Scientist: The target is a DUF3558 domain-containing protein from Phytohabitans, or possibly one domain of it.

Target sequence: MCQLLDYVLIERIVGVKFDVAAAQKVDKTYTCAVQSMGAPRPDILLSVTVTTADAEVFQEELIPEGGAAVKGLGKAAYRQIRGAGGSAGPGVEVGWLTADARLIVLRYTFAAGQPRSAADALAPKLVELAKEINQTSV

Starting binder sequence: DEARLTEVKIERKGGRTFIVFYWVSEKGTEWAFEAPENYSIEDVERTLERLDIVPKSMRKEVIEYLKKQQ

Modelled complex:
């Protein structure tokens, strides 16, 4: 079901156990979210969209404010530390453009009350997870 | 656009067993939802309410299916 977002892989790289998933595919976009049963946070969301964007469009238009470039992931990639908001804690987002014209966004969101330093520490692990996902998505 | 529950199956992954639901709409939109075999219906209901991906009508179908299995 969420084949790109494997519970065992996530636990190995990120250190969190997930066991509930939901997915949707509509038009050119596939979205998957994973959680632990009974707990809305932390969670991981993955989206994959078929796109006509090239690396130049990605760099100029698709990197969110505050995103930092990531090397060695697809044709172009960013990571972004996201601030806490609403009922959610801080988060980390990794977005990248694959060699075969897909935009992939991977987001981990902490529970409310977690410090930004937790997201800072998670960022390299989420980049590692993104690289593993990229290897299986081609 | 009307979605139809097309399959409910048991899957084993990493030594755990899951119940998995699949839907498809007439226009080809697809959904899936997966939960562990040791679910409580109450926990599944709370989880589905927080997973915006799965529309409310499908949430009701999942809960009704699980109630019939007891």

Colleague: Every structure and effect described here comes from computation, not measurement.

Scientist: Is Thr29Phe predicted to improve on the starting binder?

Colleague: Yes, it is an improvement, and it carries forward. Thr29, in the binder's third strand, rests against the target's Val26. Phenylalanine keeps that contact and also reaches Asp27, so the ring probably helps by covering more surface than the short threonine can.

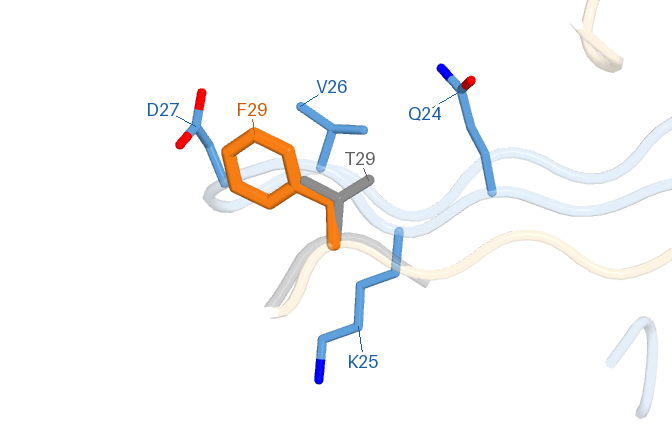
Thr29Phe beside the target's Gln24, Lys25, Val26 and Asp27, with the old side chain gray, the new one orange and target residues blue, as in all the close-ups. Here and below, any dashes link polar atoms that lie close in one sampled model; the discussion ignores those that don't recur across predictions.

Scientist: Does Glu30Lys + Glu34Ile + Asp43Arg favour or disfavour binding?

Colleague: It is predicted to disfavour it. Binder position 30 keeps its backbone hydrogen bond to the target's Lys25, and position 43, in the helix, still touches Met37. Isoleucine at 34 keeps the backbone bond to the target's Ala21 and meets Leu4, but loses glutamate's hydrogen bond to Tyr7. That is a plausible cost, though the swaps are not separated.

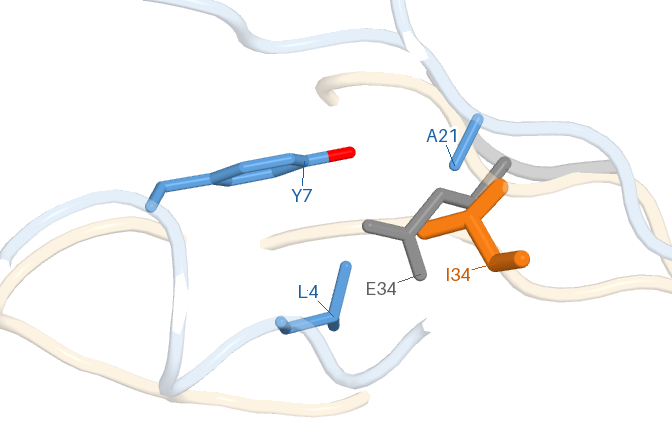
Glu34Ile with the target's Leu4, Tyr7 and Ala21.

Scientist: Does Trp31Thr make this a weaker binder?

Colleague: Yes, weaker in the model. Both side chains at this third-strand position hydrogen-bond to the target's Gln24, but only tryptophan also lies snugly against it. The broad ring seems to supply something the hydrogen bond alone cannot.

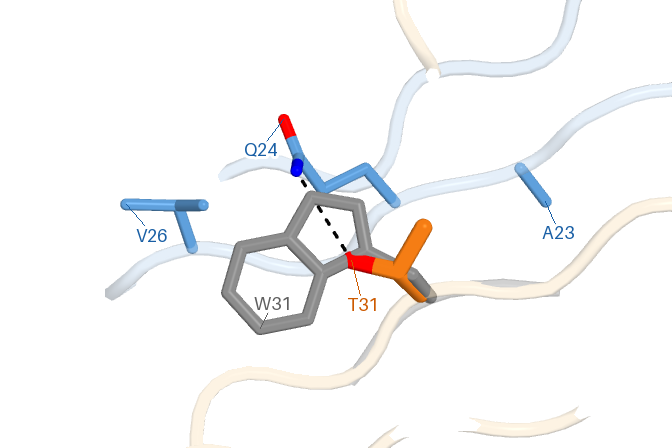
Trp31Thr with the target's Ala23, Gln24 and Val26.

Scientist: Can Ala32Tyr + Ile53Pro out-bind the best design so far?

Colleague: No, it is predicted to fall short. Tyrosine at 32 keeps the backbone bond to the target's Ala23 and adds contact there. Ile53, in the binder's loop after the helix, nestles against the target's Ala22, Ala23, Gln24, Thr31, Cys32 and Ala33. Proline loses Thr31 and Cys32 and restricts the backbone, but either swap could be responsible.

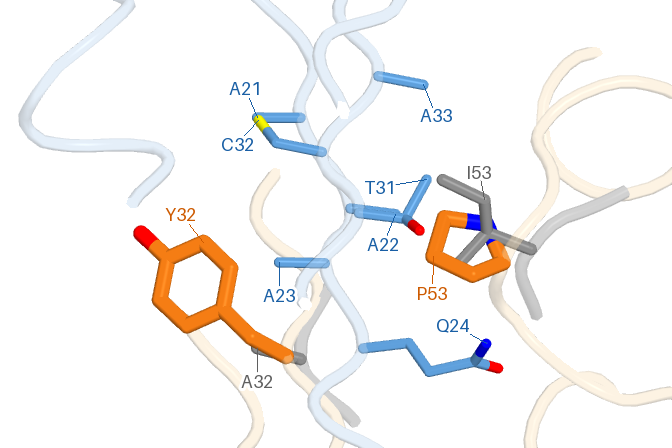
Ile53Pro and Ala32Tyr with the target's Ala21 to Gln24 and Thr31 to Ala33.

Scientist: Tell me whether Glu30Asp + Arg50Lys favours or disfavours binding.

Colleague: It does neither, by prediction, so the best design so far stands. Both swaps preserve charge. Aspartate retains the backbone bond to the target's Lys25, and lysine, in the helix, leans on the target's Pro40 as arginine does.

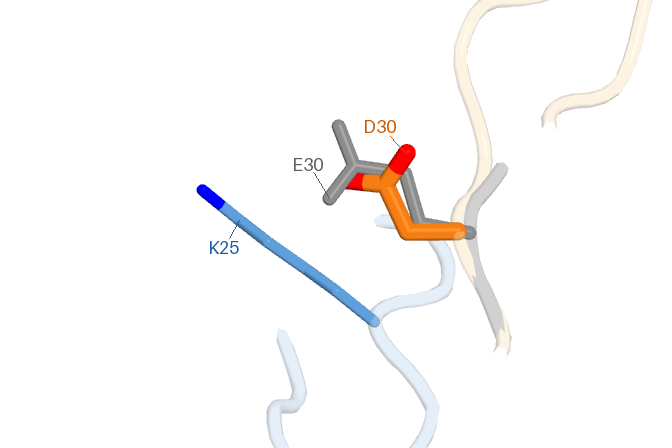
Glu30Asp with the target's Lys25.

Scientist: Is Thr47Ser + Arg50Asn an improvement?

Colleague: Yes, a predicted improvement, and both helix swaps are kept. Serine still hydrogen-bonds to the backbone of the target's Gly38, though it gives up threonine's contact with Val20. Residue 50 stays against the target's Pro40 and gains a hydrogen bond to Gln35 through the backbone. Smaller polar side chains may let the helix settle more comfortably, but neither swap can take sole credit.

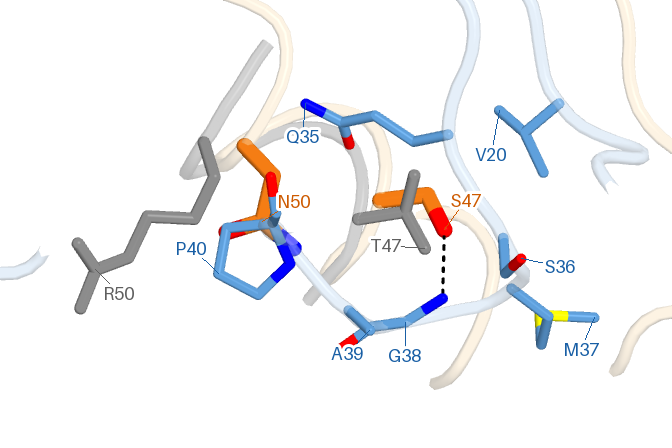
Thr47Ser and Arg50Asn with the target's Val20 and Gln35 to Pro40.

Scientist: Which way does Phe33Leu + Pro36Ala push binding?

Colleague: The prediction goes against it. Phe33, in the third strand, sits on the target's Val20, whereas leucine only grazes Ala21 and Ala22. Alanine at 36 stays against the target's Asp19 and adds a backbone hydrogen bond that proline cannot donate. The lost hydrophobic contact may outweigh that gain, and the binder's Asn50 also loses its bond to the target's Gln35.

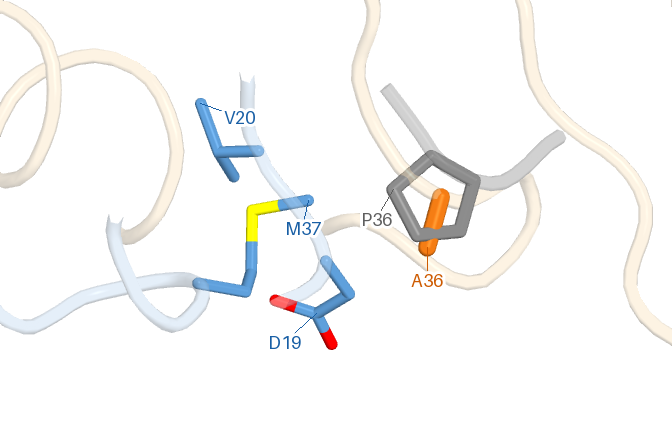
Pro36Ala with the target's Asp19, Val20 and Met37.

Scientist: Does Phe18Leu + Glu30Tyr + Leu51Tyr weaken the binder?

Colleague: Yes, it is expected to bind more weakly. The tyrosines add contacts: 30 with the target's Lys25, and 51, in the loop, with Ala21 and Ala33, along with hydrogen bonds to the backbone of Ala22 and Ala33. But leucine at 18, in the second strand, loses phenylalanine's hold on the target's Tyr7 and hardly reaches Asp19. The binder's Arg16 and Tyr39 also lose their polar links to that aspartate. Gains in one place may not repay losses in another.

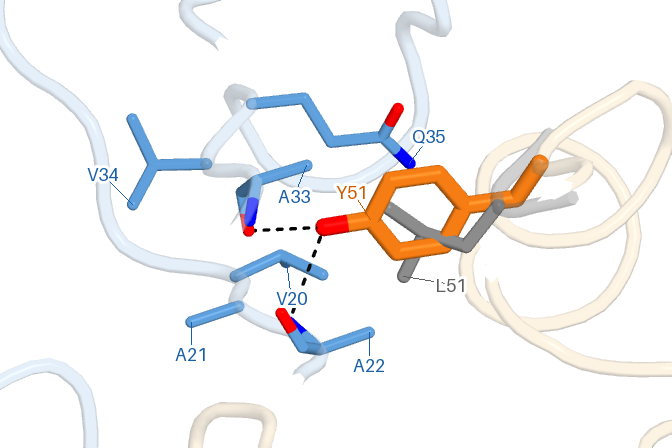
Leu51Tyr with the target's Val20 to Ala22 and Ala33 to Gln35.

Scientist: Can Phe18Lys + Glu30Asp + Ile53Thr beat the best design so far?

Colleague: No, the prediction falls far short. Lysine at 18 leaves the target's Tyr7 and Asp19, and threonine at 53 only skims the patch isoleucine covers. The binder's Phe29 also slips off the target's Val26 and Asp27. Glu30Asp keeps its backbone bond and was tolerated earlier, so suspicion falls on making hydrophobic positions 18 and 53 polar.

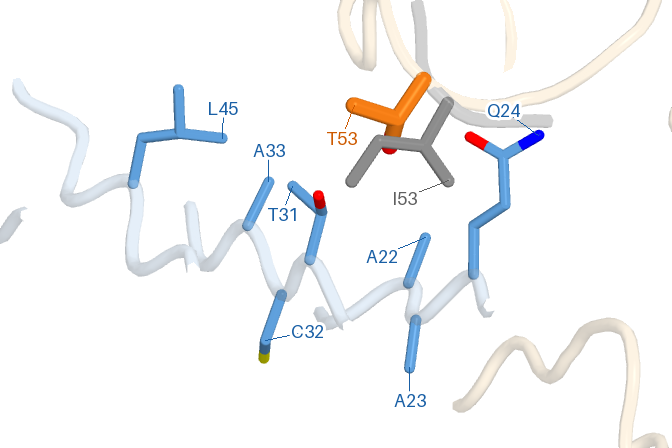
Ile53Thr with the target's Ala22 to Gln24, Thr31 to Ala33 and Leu45.

Scientist: What does Ile53Val alone do for binding?

Colleague: It is predicted neither to help nor to hurt, and isoleucine stays. Valine still meets the target's Ala22, Ala23 and Gln24 but loses Thr31 through Ala33. Those further contacts look dispensable, which also makes them a poor explanation for the proline variant's decline.

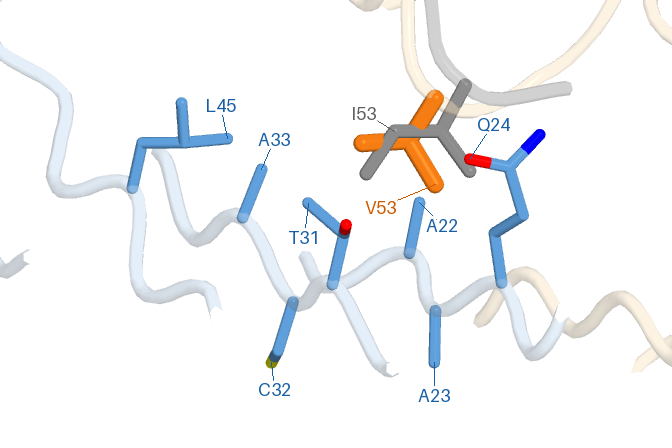
Ile53Val with the target's Ala22 to Gln24, Thr31 to Ala33 and Leu45.

Scientist: Does Tyr22His + Glu30Lys + Asn50Tyr improve on the best design so far?

Colleague: No, the predictions are roughly equal, so it is not adopted. Binder position 22, in the second strand, loses a faint touch on the target's Met1. Tyrosine at 50 keeps the target's Pro40 but not the bond to Gln35, so that bond seems optional. Lysine at 30 preserves the backbone pairing, which should depend little on side-chain charge.

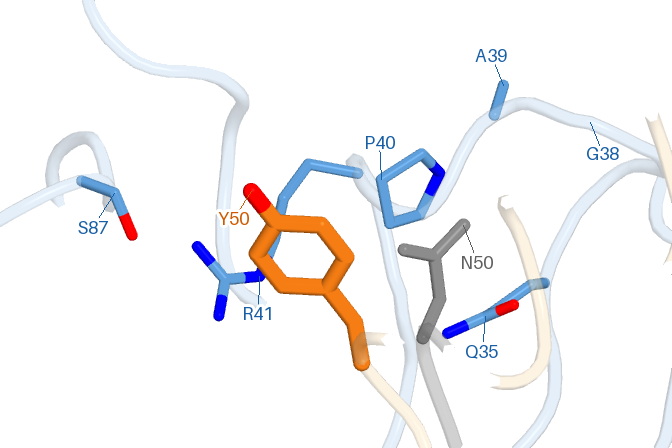
Asn50Tyr with the target's Gln35, Gly38 to Arg41 and Ser87.

Scientist: Does Glu34Pro + Asp43Glu favour binding or disfavour it?

Colleague: It disfavours it in the model, and the binder shifts position. Glutamate at 43 still touches the target's Met37. Proline at 34 meets only the target's Gln3, losing Met1 and the hydrogen bonds to Tyr7 and Ala21. With no backbone NH, proline is badly suited to pairing strands, making it the likelier cause.

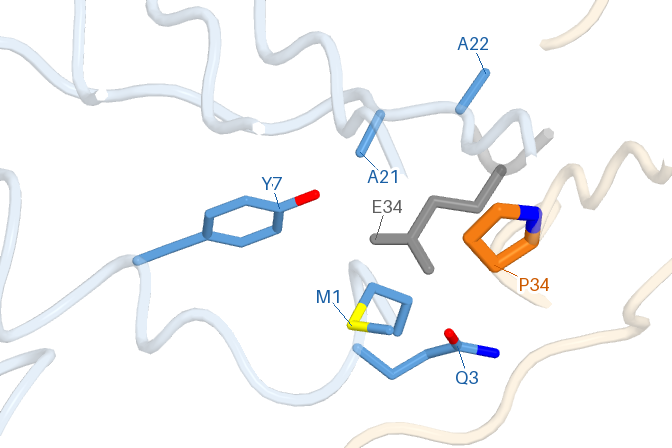
Glu34Pro with the target's Met1, Gln3, Tyr7, Ala21 and Ala22.

Scientist: Is the binder weaker with Phe29Glu + Tyr39Leu + Ile53Tyr?

Colleague: Yes, predicted binding drops. Glutamate at 29 scarcely reaches the target's Val26 and loses Asp27, whose charge it shares. Leucine at 39, in the loop before the helix, keeps the target's Met37 but lacks tyrosine's hydroxyl for bonding to Asp19. Tyrosine at 53 leaves the target's Ala22 and Ala23 and reaches Leu45. Any of these could contribute.

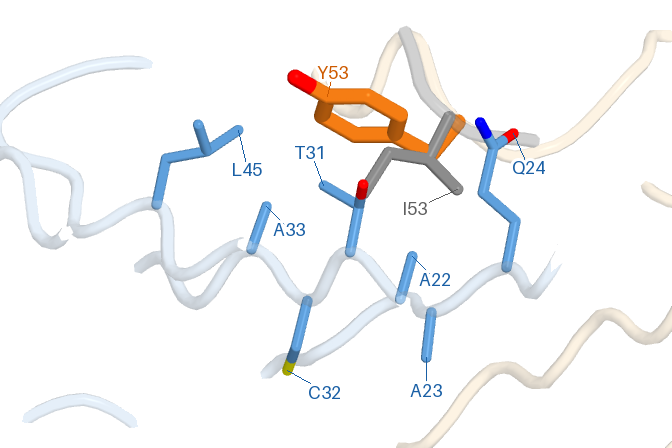
Ile53Tyr with the target's Ala22 to Gln24, Thr31 to Ala33 and Leu45.

Scientist: Can Phe29Tyr out-bind the best design so far?

Colleague: No, it is a predicted tie, and phenylalanine stays. The ring covers the target's Val26 and Asp27 as before, and the hydroxyl adds a hydrogen bond to Asp27. That bond may merely replace ones made with water, leaving the ring to do the useful work.

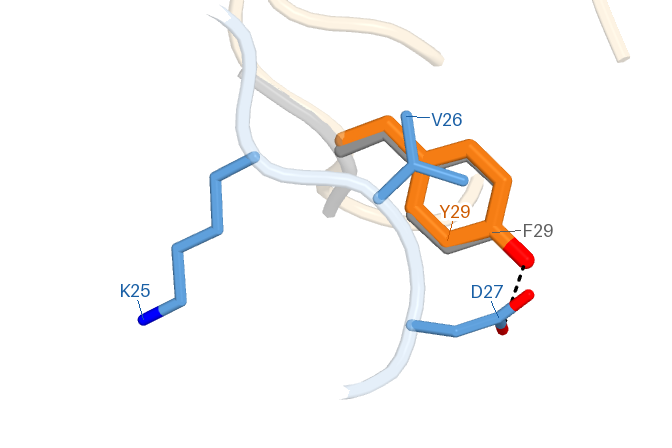
Phe29Tyr with the target's Lys25, Val26 and Asp27.

Scientist: How does Tyr22Phe + Phe29Tyr + Phe33Arg affect binding?

Colleague: It is predicted to disfavour it heavily, and the binder cannot be reliably placed, so its new contacts are unknown. Phe29Tyr is neutral alone, and binder position 22 hardly meets the target. That points tentatively to Phe33Arg, which puts a charge where a ring lay against the target's hydrophobic Val20.

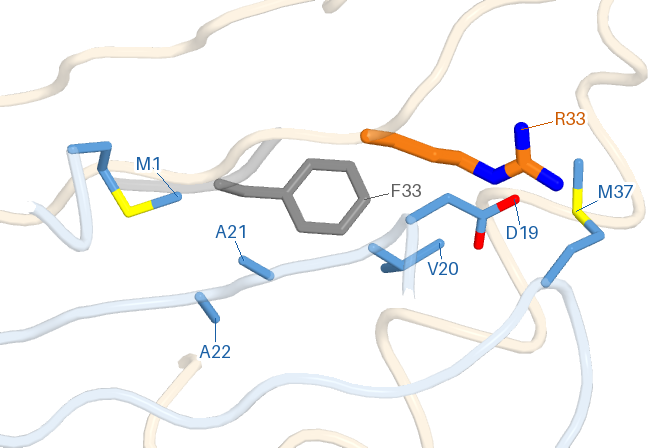
Phe33Arg, laid onto the earlier design's pose, with the target's Met1, Asp19 to Ala22 and Met37.

Scientist: Is Arg16Asp an improvement?

Colleague: No, it is roughly equal by prediction, and arginine remains. Arg16, in the second strand, forms a salt bridge with the target's Asp19, while aspartate only brushes Lys17. Since even reversing the charge is tolerated, the bridge appears to add little, as is common for charge pairs exposed to water.

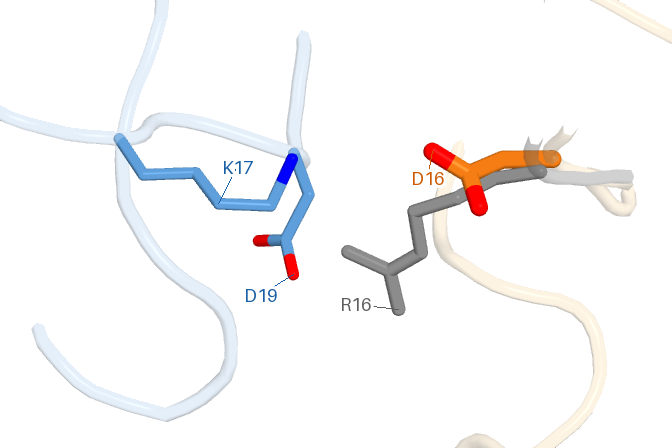
Arg16Asp with the target's Lys17 and Asp19.

Scientist: Does Arg16Lys + Phe29Lys + Phe33Asp help binding or hinder it?

Colleague: It hinders it greatly in the prediction, with no dependable bound arrangement. Binder position 16 has already tolerated a harsher swap. The likelier trouble is replacing the rings that cover the target's Val26 and Val20 with charged groups, which are costly to pull out of water. Their separate shares are unknown.

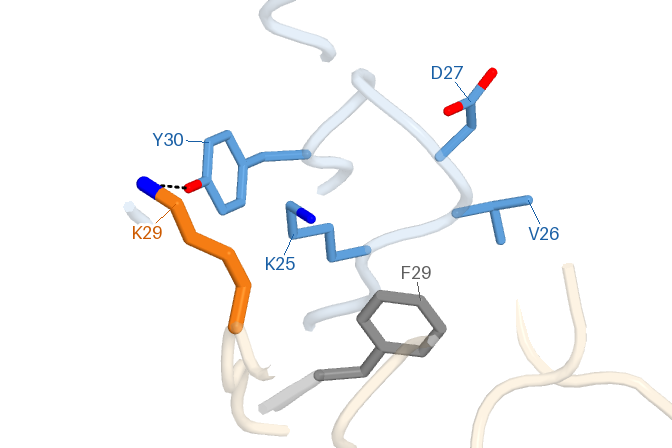
Phe29Lys with the target's Lys25, Val26, Asp27 and Tyr30.

Scientist: Does Leu51Phe + Ile53Met + Val54Leu make a weaker binder?

Colleague: Not weaker; it is predicted to be stronger, and these loop swaps all carry forward. Phenylalanine at 51 keeps the target's Ala22 and Gln35 and adds Val20, Ala21 and Ala33. Methionine at 53 holds the target's Ala22 through Gln24, as valine did, and leucine at 54 turns a glancing touch on Ala22 into firm contact. Alanines leave room above a strand, and together these hydrophobic side chains probably fill it better. Tyrosine at 51 reached similar ground in a weaker design, but its companion swaps prevent a clean comparison.

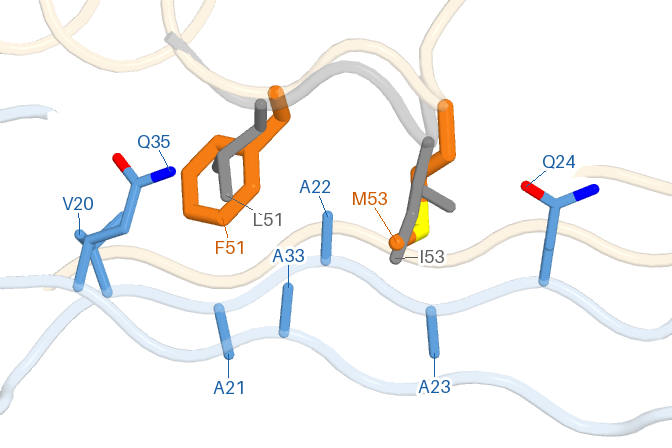
Ile53Met and Leu51Phe with the target's Val20 to Gln24, Ala33 and Gln35.

Scientist: Can Arg16Ala + Met53Phe outdo the best design so far?

Colleague: No, the model has them level, so neither swap is kept. Alanine at 16 gives up the salt bridge to the target's Asp19. Phenylalanine at 53 adds the target's Thr31 and Ala33, while the binder's Leu54 loses contact with the target's Ala22. This fits the earlier signs that neither the bridge nor the extra reach matters much.

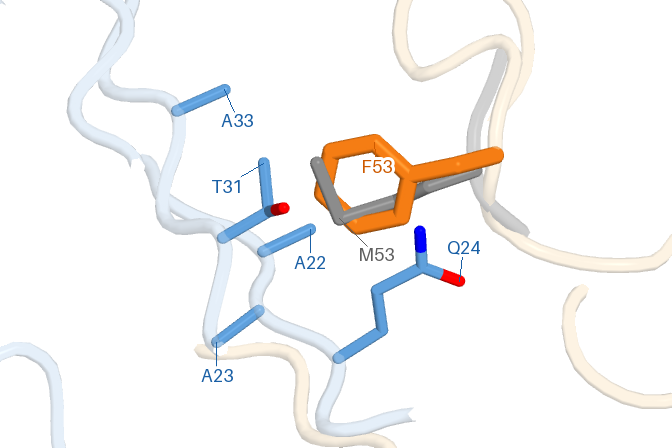
Met53Phe with the target's Ala22 to Gln24, Thr31 and Ala33.

Scientist: Which design is best overall?

Colleague: The one carrying Thr29Phe + Thr47Ser + Arg50Asn + Leu51Phe + Ile53Met + Val54Leu. It is predicted to bind far better than the start, with a confidently modelled interface.

Final binder sequence: DEARLTEVKIERKGGRTFIVFYWVSEKGFEWAFEAPENYSIEDVERSLENFDMLPKSMRKEVIEYLKKQQ

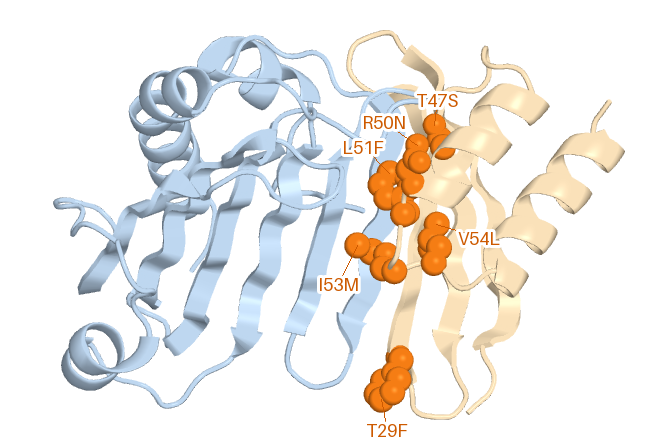
The whole final complex, with the target pale blue, the binder pale orange and side chains that differ from the start shown as orange spheres.

Scientist: What does this target want from a binder?

Colleague: The predictions favour a strand that pairs with the target's own, using the backbone of binder positions 30, 32 and 34 against the target's Lys25, Ala23 and Ala21. Around that pairing they favour aromatic side chains: phenylalanine or tyrosine at 29 over the target's Val26, and tryptophan at 31 against Gln24. Combined swaps suggest keeping phenylalanine at 33 over the target's Val20, with phenylalanine at 18 and glutamate at 34 beside Tyr7.

They also favour hydrophobic side chains at binder positions 51, 53 and 54 around the target's Ala22, with isoleucine, valine, methionine and phenylalanine all workable at 53. Serine at 47 and asparagine at 50 do well as a pair along the target's loop from Ser36 to Pro40. Positions 16 and 30 are forgiving.

The predictions argue against shrinking Trp31 and, less certainly because those swaps came in groups, against charges at 18, 29 or 33, proline at 34, and threonine, tyrosine or proline at 53. An extra hydrogen bond or salt bridge does not by itself improve predicted binding here.